# Side-chain replacements in a minibinder for an acyl-CoA dehydrogenase family protein

The surface covered by the binder was largely helical, a stretch of small and hydrophobic side chains with charged groups among them. It belonged to an acyl-CoA dehydrogenase family protein from Gammaproteobacteria, and the sequence used may represent just one domain.

Target: ISAVSVGAAERMLDDALRYAVERKQFGQPIASFQLIQAMLADSKAEIYAAKCMVLDAARRRDQGENISTEASCSKMFATEMCGRVADRCVQIH

Starting minibinder, 83 residues: DVLAEFIAKLIREQRKLRLSQSIINRLTRGFVRRAERRLRKVLRNHGGQEPETLRKLMRMVVESTYFKYLGKAITEAEEIDAN

Modelled complex:
Amino acid sequence: ISAVSVGAAERMLDDALRYAVERKQFGQPIASFQLIQAMLADSKAEIYAAKCMVLDAARRRDQGENISTEASCSKMFATEMCGRVADRCVQIH
Amino acid sequence: DVLAEFIAKLIREQRKLRLSQSIINRLTRGFVRRAERRLRKVLRNHGGQEPETLRKLMRMVVESTYFKYLGKAITEAEEIDAN
């Protein structure tokens, strides 16, 4: 579930970035506005953090560690992060 | 449409997890209620967008809500296994 949520969030961010570069308001692409840039940056950071959690949990499992807690954290963060990224992408449009 | 697609998908995934019908009903109802609330907000705020854009936005909110409720279903299945 965590990896699928990260993939979905990445696709949504890519789409929102494309829209922000192409869409113009006040004579310039909306990607140039600080509020839009902040939303894109926040989304990128959260996606990166979720990806790191997924990879860390997988690495620990390969080393024979019990990762029940790490798996639960990754699931909760990634699924809630996906919802936040979706909300930001809708707002950017 | 996209809501119906994800309702069916959520039900199928819950059945794969061997969840009871009462849990399936509860989680599916919760998913529908939250997805509809988010969809009404999208229509209110973006109803004037091009049809292709509006469909994209609607899919974004439904899919992200689906992941939240699939996560809840997995948690339910884990609690059942723990007992």

All structures and binding effects here were predicted by computation, and none was measured at the bench.

The binder's third helix supplied most of the interface, running from target D15 and H93 at one end to target I1 and K75 at the other. Its second helix and the intervening loop reached target D87, V90 and H93. Each trial modified the best design so far, called the parent sequence, and was compared with it. Residues belong to the binder unless labelled as the target's.

## Trial 1: L43D and F67H

L43, in helix 2, had no steady target contact, while F67, in helix 3, lay against target V4, S5, A8 and C82. Predicted affinity was lower with the pair, and the parent sequence stayed. The variant could not be placed confidently on the target. Aspartate may have disturbed the binder's fold, or histidine may have suited the mostly nonpolar patch poorly.

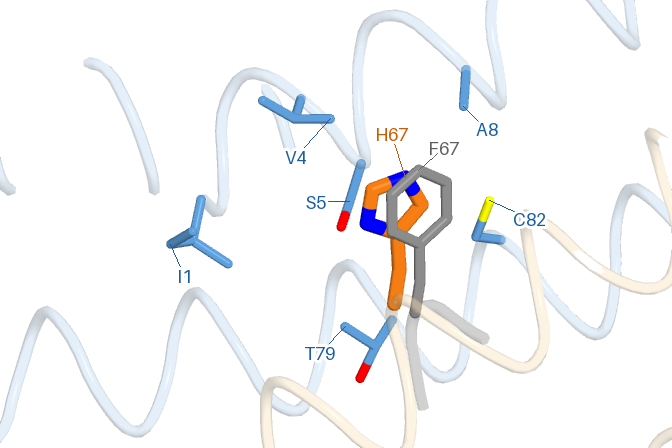
F67H near target V4, S5, A8 and C82, with the old side chain gray, the new one orange and target residues blue. In every panel, a dashed line is a polar contact in that particular model; the discussion ignores those that don't recur across predictions.

## Trial 2: D1S

Serine replaced the aspartate at the binder's N-terminus, which made no lasting contact with the target. Predicted affinity was much higher, and D1S was carried forward. S1 did not engage the target either, but K68 now lay against target E80 and formed a salt bridge with it. The contacts did not explain how so distant a replacement could bring that about.

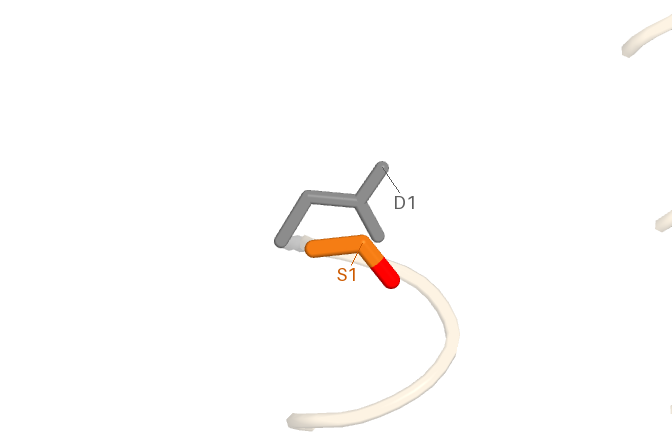
D1S, with no target residue close enough to draw.

## Trial 3: R38I

R38, in helix 2, formed a salt bridge with target D87 and a hydrogen bond to the backbone of target G83. Isoleucine gave much lower predicted affinity and was dropped. No reliable binding arrangement emerged. Isoleucine can make neither polar interaction, so the arginine had probably helped anchor this helix.

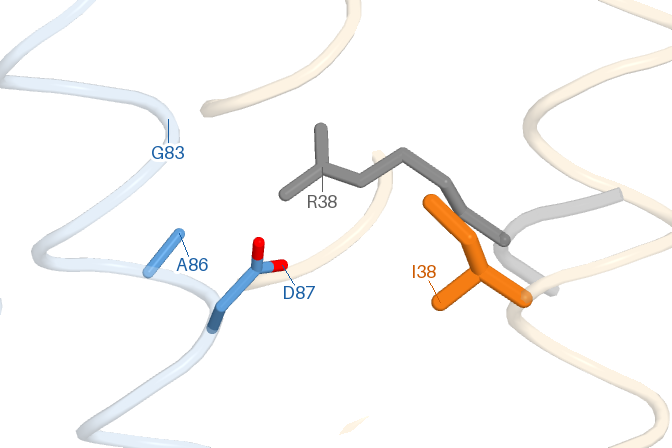
R38I beside target G83, A86 and D87.

## Trial 4: K68R

Arginine took the place of the helix 3 lysine that rested on target E80 and paired with its charge. Predicted affinity came out higher, so K68R joined the parent sequence. R68 retained the salt bridge, though not the packing. Its broad guanidinium group perhaps met the carboxylate with better geometry.

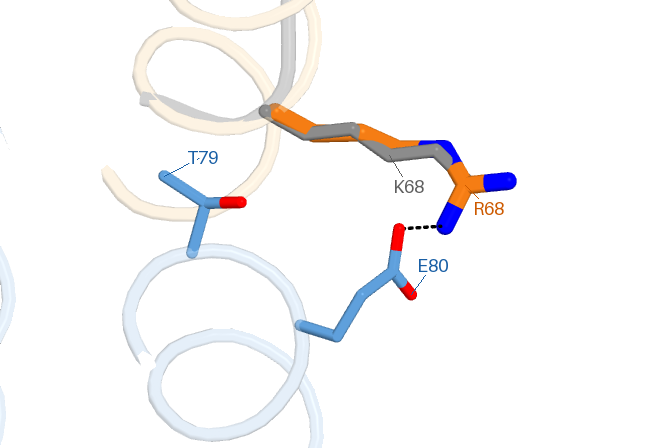
K68R beside target T79 and E80.

## Trial 5: E78L

E78, late in helix 3, was salt-bridged to target K75. With leucine there, predicted affinity was lower, and glutamate stayed. L78 found no steady partner. The backbone of G71 gained a hydrogen bond to target K75, apparently too little to make up for the lost charge pair.

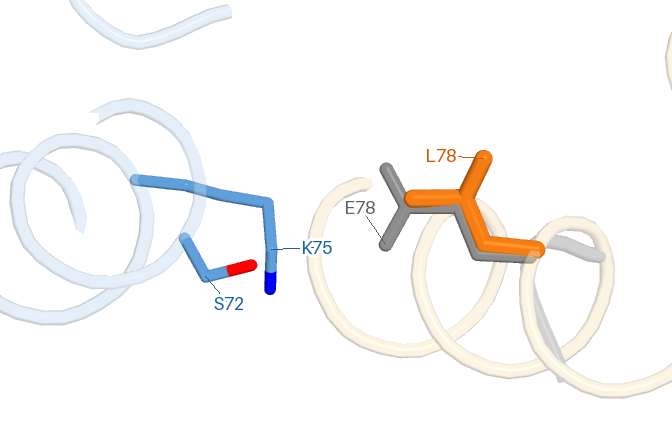
E78L near target S72 and K75.

## Trial 6: L57P and E78Q

Both replacements fell in helix 3, where L57 nestled against target V90 and H93 and E78 paired with target K75. The variant had much lower predicted affinity and was set aside. Its position on the target was uncertain. Proline tends to break helices and glutamine lacks the charge for a salt bridge, so either could have contributed.

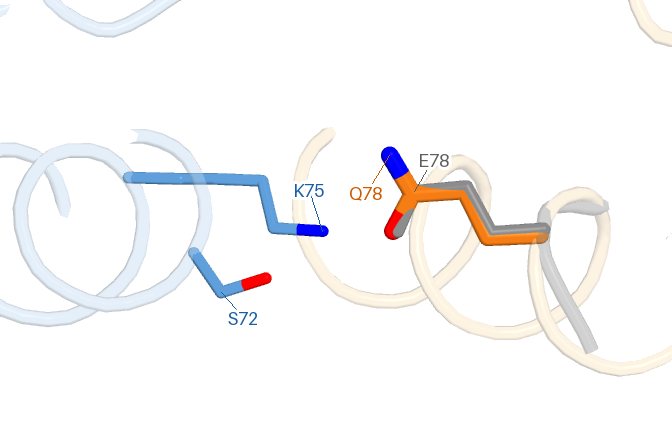
E78Q near target S72 and K75, with the variant laid onto the parent's pose.

## Trial 7: F67L and G71A

F67 covered target I1, V4, S5, A8 and C82, whereas G71, a helical turn along, only grazed target K75. Together the replacements gave higher predicted affinity, and both were kept. L67 touched only target S5, but A71 settled against target K75 and T79. Alanine plausibly filled a small gap and steadied the helix, although the trial did not separate the two effects.

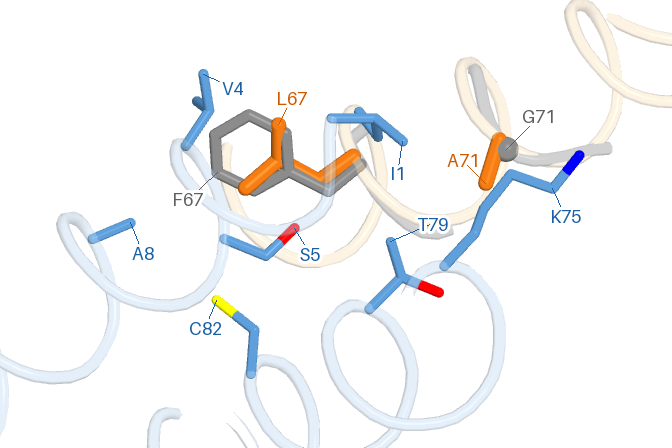
F67L and G71A among target I1, V4, S5, A8, K75, T79 and C82.

## Trial 8: I74R

I74, in helix 3, made a hydrophobic contact with target I1. Predicted affinity was much lower with arginine, which was not retained. R74 still reached the same residue, so no lost contact accounted for the result. A positive charge may have been unwelcome beside that nonpolar side chain and near target K75.

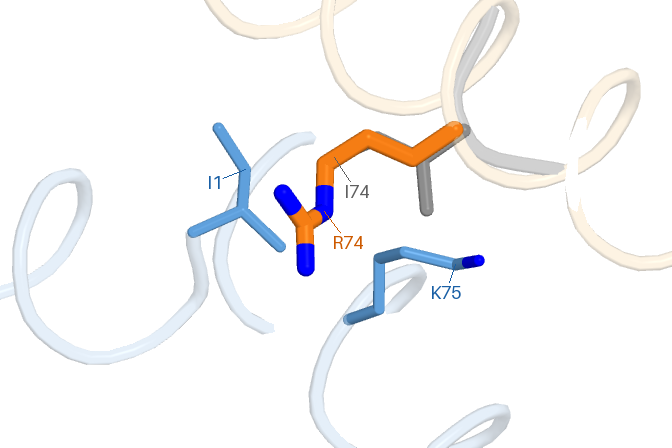
I74R beside target I1 and K75.

## Trial 9: M60L and T75Q

In helix 3, M60 stretched across target M12, D15 and C89, and T75 hydrogen-bonded to target K75. This pair left predicted affinity much lower and was discarded. Q75 preserved the hydrogen bond, while L60 reached only target M12. Losing methionine's long, flexible chain seemed the likelier cause, though glutamine could also have carried a cost.

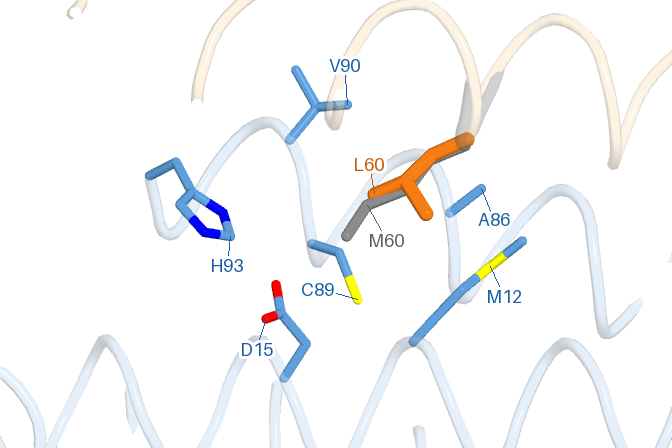
M60L among target M12, D15, A86, C89, V90 and H93.

## Trial 10: K56N

K56, early in helix 3, lay along target D15 and H93, forming a salt bridge with the first and a hydrogen bond with the second. Asparagine gave lower predicted affinity, so lysine remained. N56 made only a hydrogen bond to target D15. Being short and neutral, it presumably could not serve both partners as lysine had.

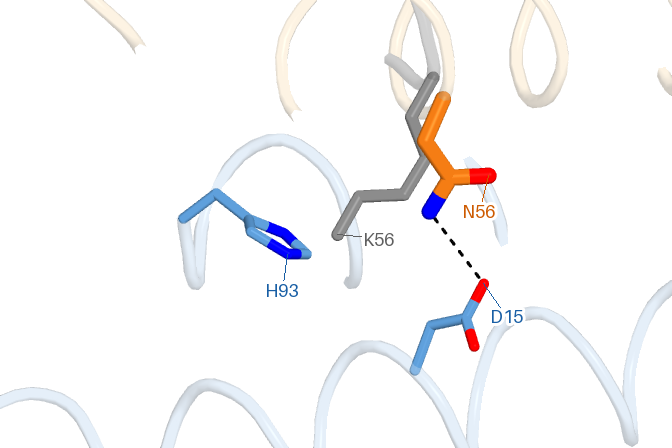
K56N beside target D15 and H93.

## Trial 11: D81A

Alanine replaced D81, which sat near the end of helix 3 without a steady target contact. Predicted affinity was essentially unchanged, and the parent sequence kept its aspartate. A81 also stayed clear of the target, consistent with a position that mattered little to the interface.

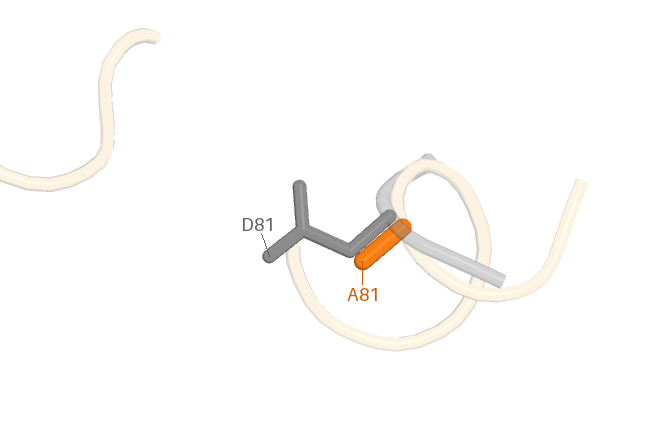
D81A, with no target residue near enough to show.

## Trial 12: K56F

The lysine linking target D15 and H93 was next exchanged for phenylalanine. Predicted affinity was much lower, and the replacement went no further. F56 rested on target D15 without polar bonds and lost target H93, while M60 lost its contact with target D15. A nonpolar ring was probably a poor neighbor for a carboxylate deprived of its countercharge.

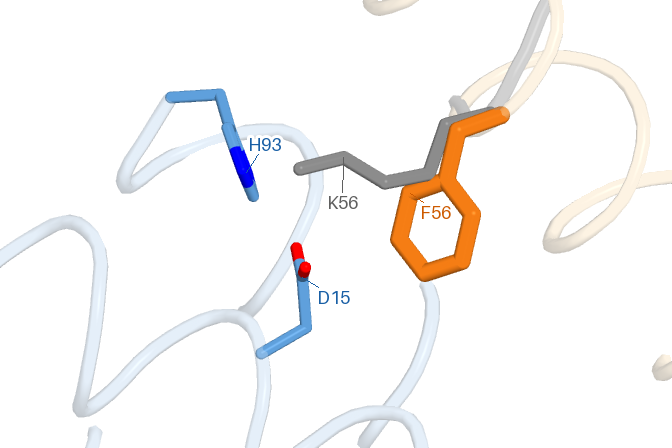
K56F beside target D15 and H93.

## Trial 13: A71G and T75D

A71 fitted against target K75 and T79, and T75 hydrogen-bonded to that same lysine. Replacing both gave much lower predicted affinity, leaving the parent sequence as it was. D75 formed a salt bridge with target K75, but G71 merely brushed target I1 and K75, and R68 lost its bridge to target E80. The new charge pair apparently could not offset these losses, and both incoming residues may have weakened the helix.

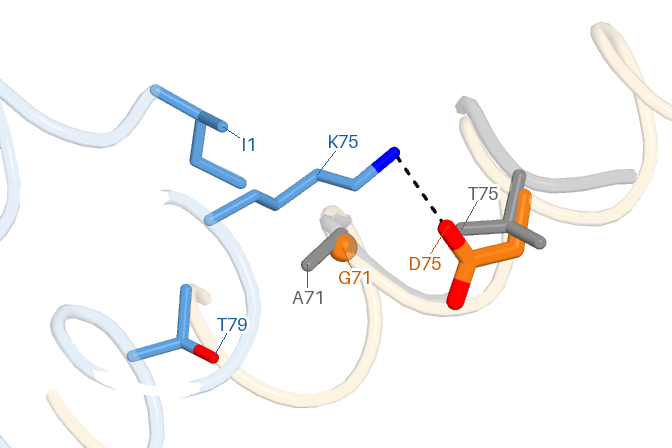
A71G and T75D near target I1, K75 and T79.

## Trial 14: I7R and L67F

I7, in helix 1, had no steady target contact, and L67 touched only target S5. Predicted affinity was higher for this variant, which became the parent sequence. R7 stayed off the target, while the restored F67 spread over target I1, V4, S5, A8, T79 and C82. That coverage may have outweighed the loss of M60's contact with target D15 and of E63's salt bridge with target R11. An indirect contribution from R7 could not be excluded.

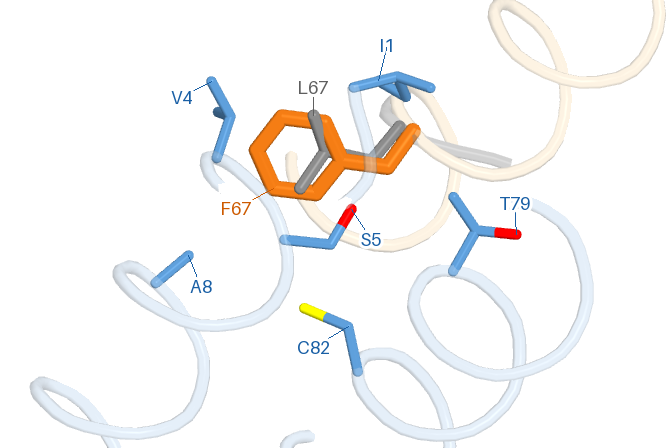
L67F among target I1, V4, S5, A8, T79 and C82.

## Trial 15: F67L and R68Y

This trial replaced both the ring covering that broad patch and the arginine bridged to target E80. The result was lower predicted affinity, and neither replacement was kept. L67 again reached only target S5, and Y68 leaned on target E80 with no charge to offer. M60 regained target D15 and E63 regained target R11, seemingly without compensating.

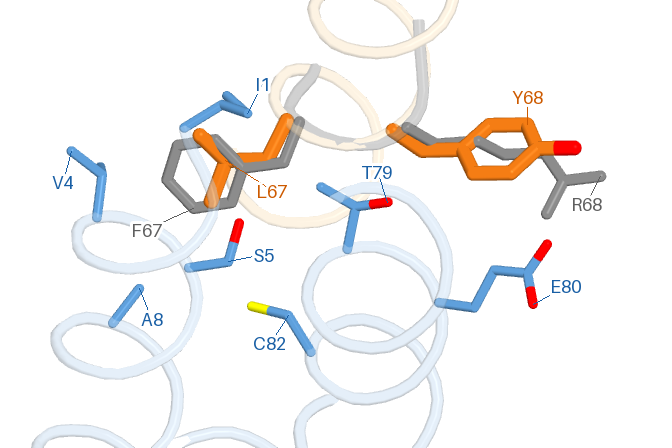
F67L and R68Y near target V4, S5, A8, T79, E80 and C82.

## Trial 16: L57K

Lysine replaced the leucine seated against target V90 and H93. Predicted affinity was much lower, so leucine stayed. K57 touched the same residues, but the binder shifted. R38 lost its hydrogen bond to the backbone of target G83, and H46 lost both its backbone hydrogen bond and its packing with target V90. New contacts joined M60 to target H93, V61 to target V90 and E63 to target M12. Accommodating a charge at this hydrophobic spot probably pulled helix 2 out of position.

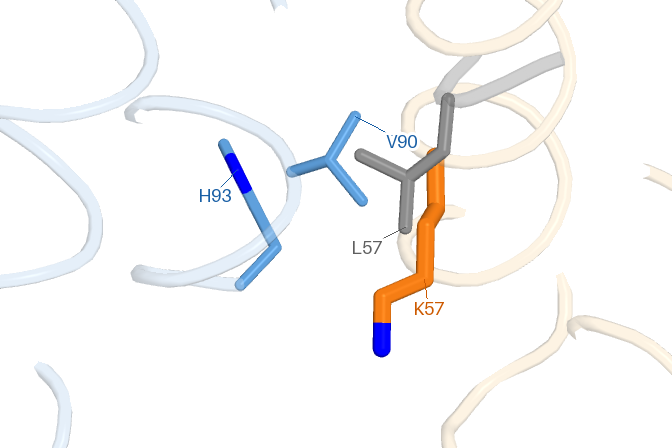
L57K beside target V90 and H93.

## Trial 17: L10F and F67H

L10, in helix 1, made no lasting target contact, while F67 spanned target I1, V4, S5, A8, T79 and C82. Predicted affinity was lower for the pair, which was dropped. H67 hydrogen-bonded to target S5 but lost target A8 and C82, and E63 recovered its bridge to target R11. The patch seemed to prefer a larger nonpolar ring, although F10, still off the interface, might have affected the fold.

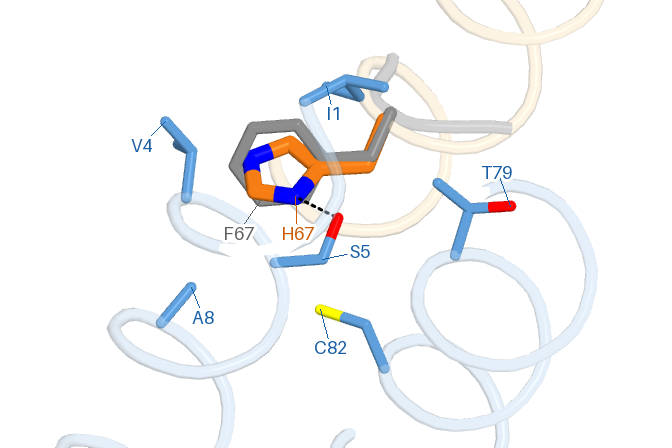
F67H among target I1, V4, S5, A8, T79 and C82.

## Trial 18: S64F and F67L

S64, in helix 3, sat against target C82, part of the patch that F67 covered. With both replaced, predicted affinity was much lower, and the parent sequence stood. No dependable model of the complex resulted. Earlier L67 variants had docked, so suspicion fell on F64, whose ring may have been too bulky for the space serine occupied.

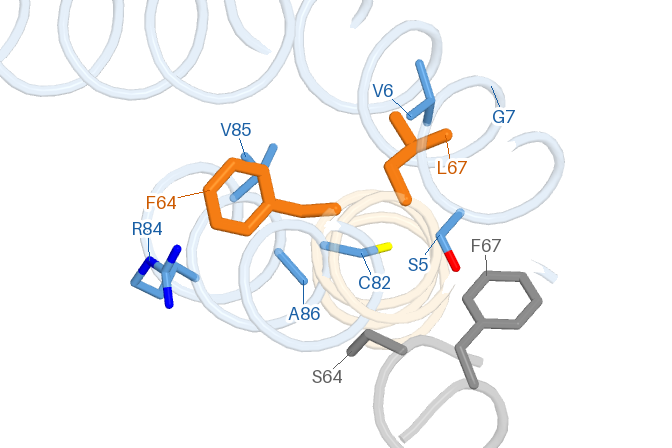
S64F and F67L near target S5, C82, V85 and A86, with the variant laid onto the parent's pose.

## Trial 19: L57E and R68E

Glutamates replaced L57, which lay against target V90 and H93, and R68, the partner of target E80. Predicted affinity was much lower, and neither was carried forward. The binder could not be positioned with confidence. E57 would have put a charge on a hydrophobic contact and E68 would have faced a like charge, but their separate costs were unknown.

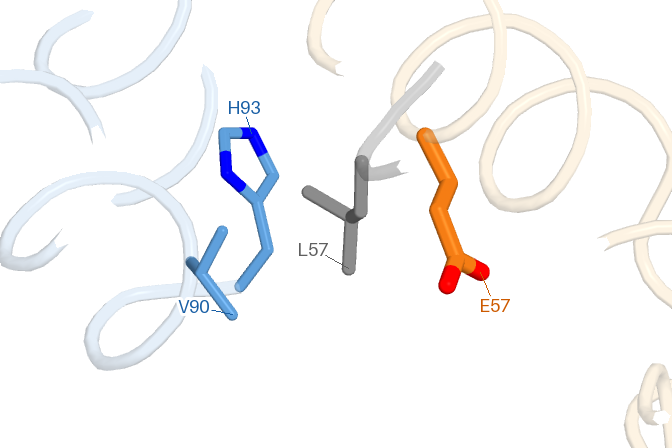
L57E beside target V90 and H93.

## The design with D1S, I7R, K68R and G71A

The best design came from trial 14. It had a confidently modelled interface and much higher predicted affinity than the start, with position 67 back at its original phenylalanine.

Final design: SVLAEFRAKLIREQRKLRLSQSIINRLTRGFVRRAERRLRKVLRNHGGQEPETLRKLMRMVVESTYFRYLAKAITEAEEIDAN

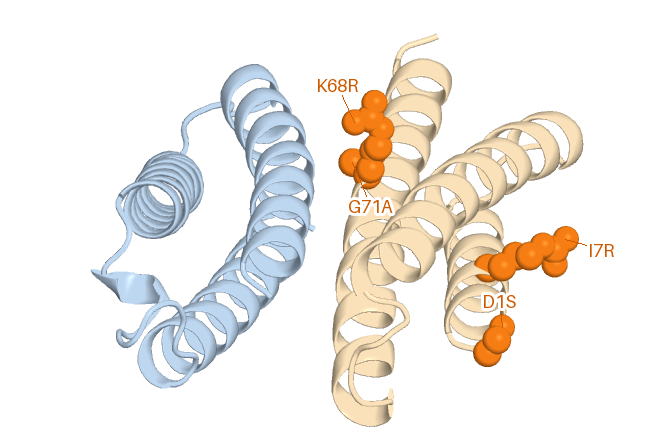
The final complex, with the target pale blue, the binder pale orange and side chains that differ from the start as orange spheres.

The predictions favored a closely fitting, mostly nonpolar face on helix 3: leucine at 57 against target V90 and H93, methionine at 60 across target M12 and C89, phenylalanine at 67 over the patch around target A8 and C82, and isoleucine at 74 beside target I1. Small residues suited the close approaches, with serine at 64 and alanine at 71. The preferences at 60, 64, 67 and 71 rested on paired replacements and were less certain.

Around that face, the predictions favored complementary charges: R38 for target D87, K56 for target D15, arginine over lysine at 68 for target E80, and E78 for target K75. H46, Q49 and L70 also contacted the target but were never varied, and T75 supplied a hydrogen bond. The modelled results argued against stripping the charges from those salt bridges or adding a positive charge at 57 or 74. More tentatively, they argued against bulk at 64, an acid at 57 or 68, and proline or glycine in the contact helix.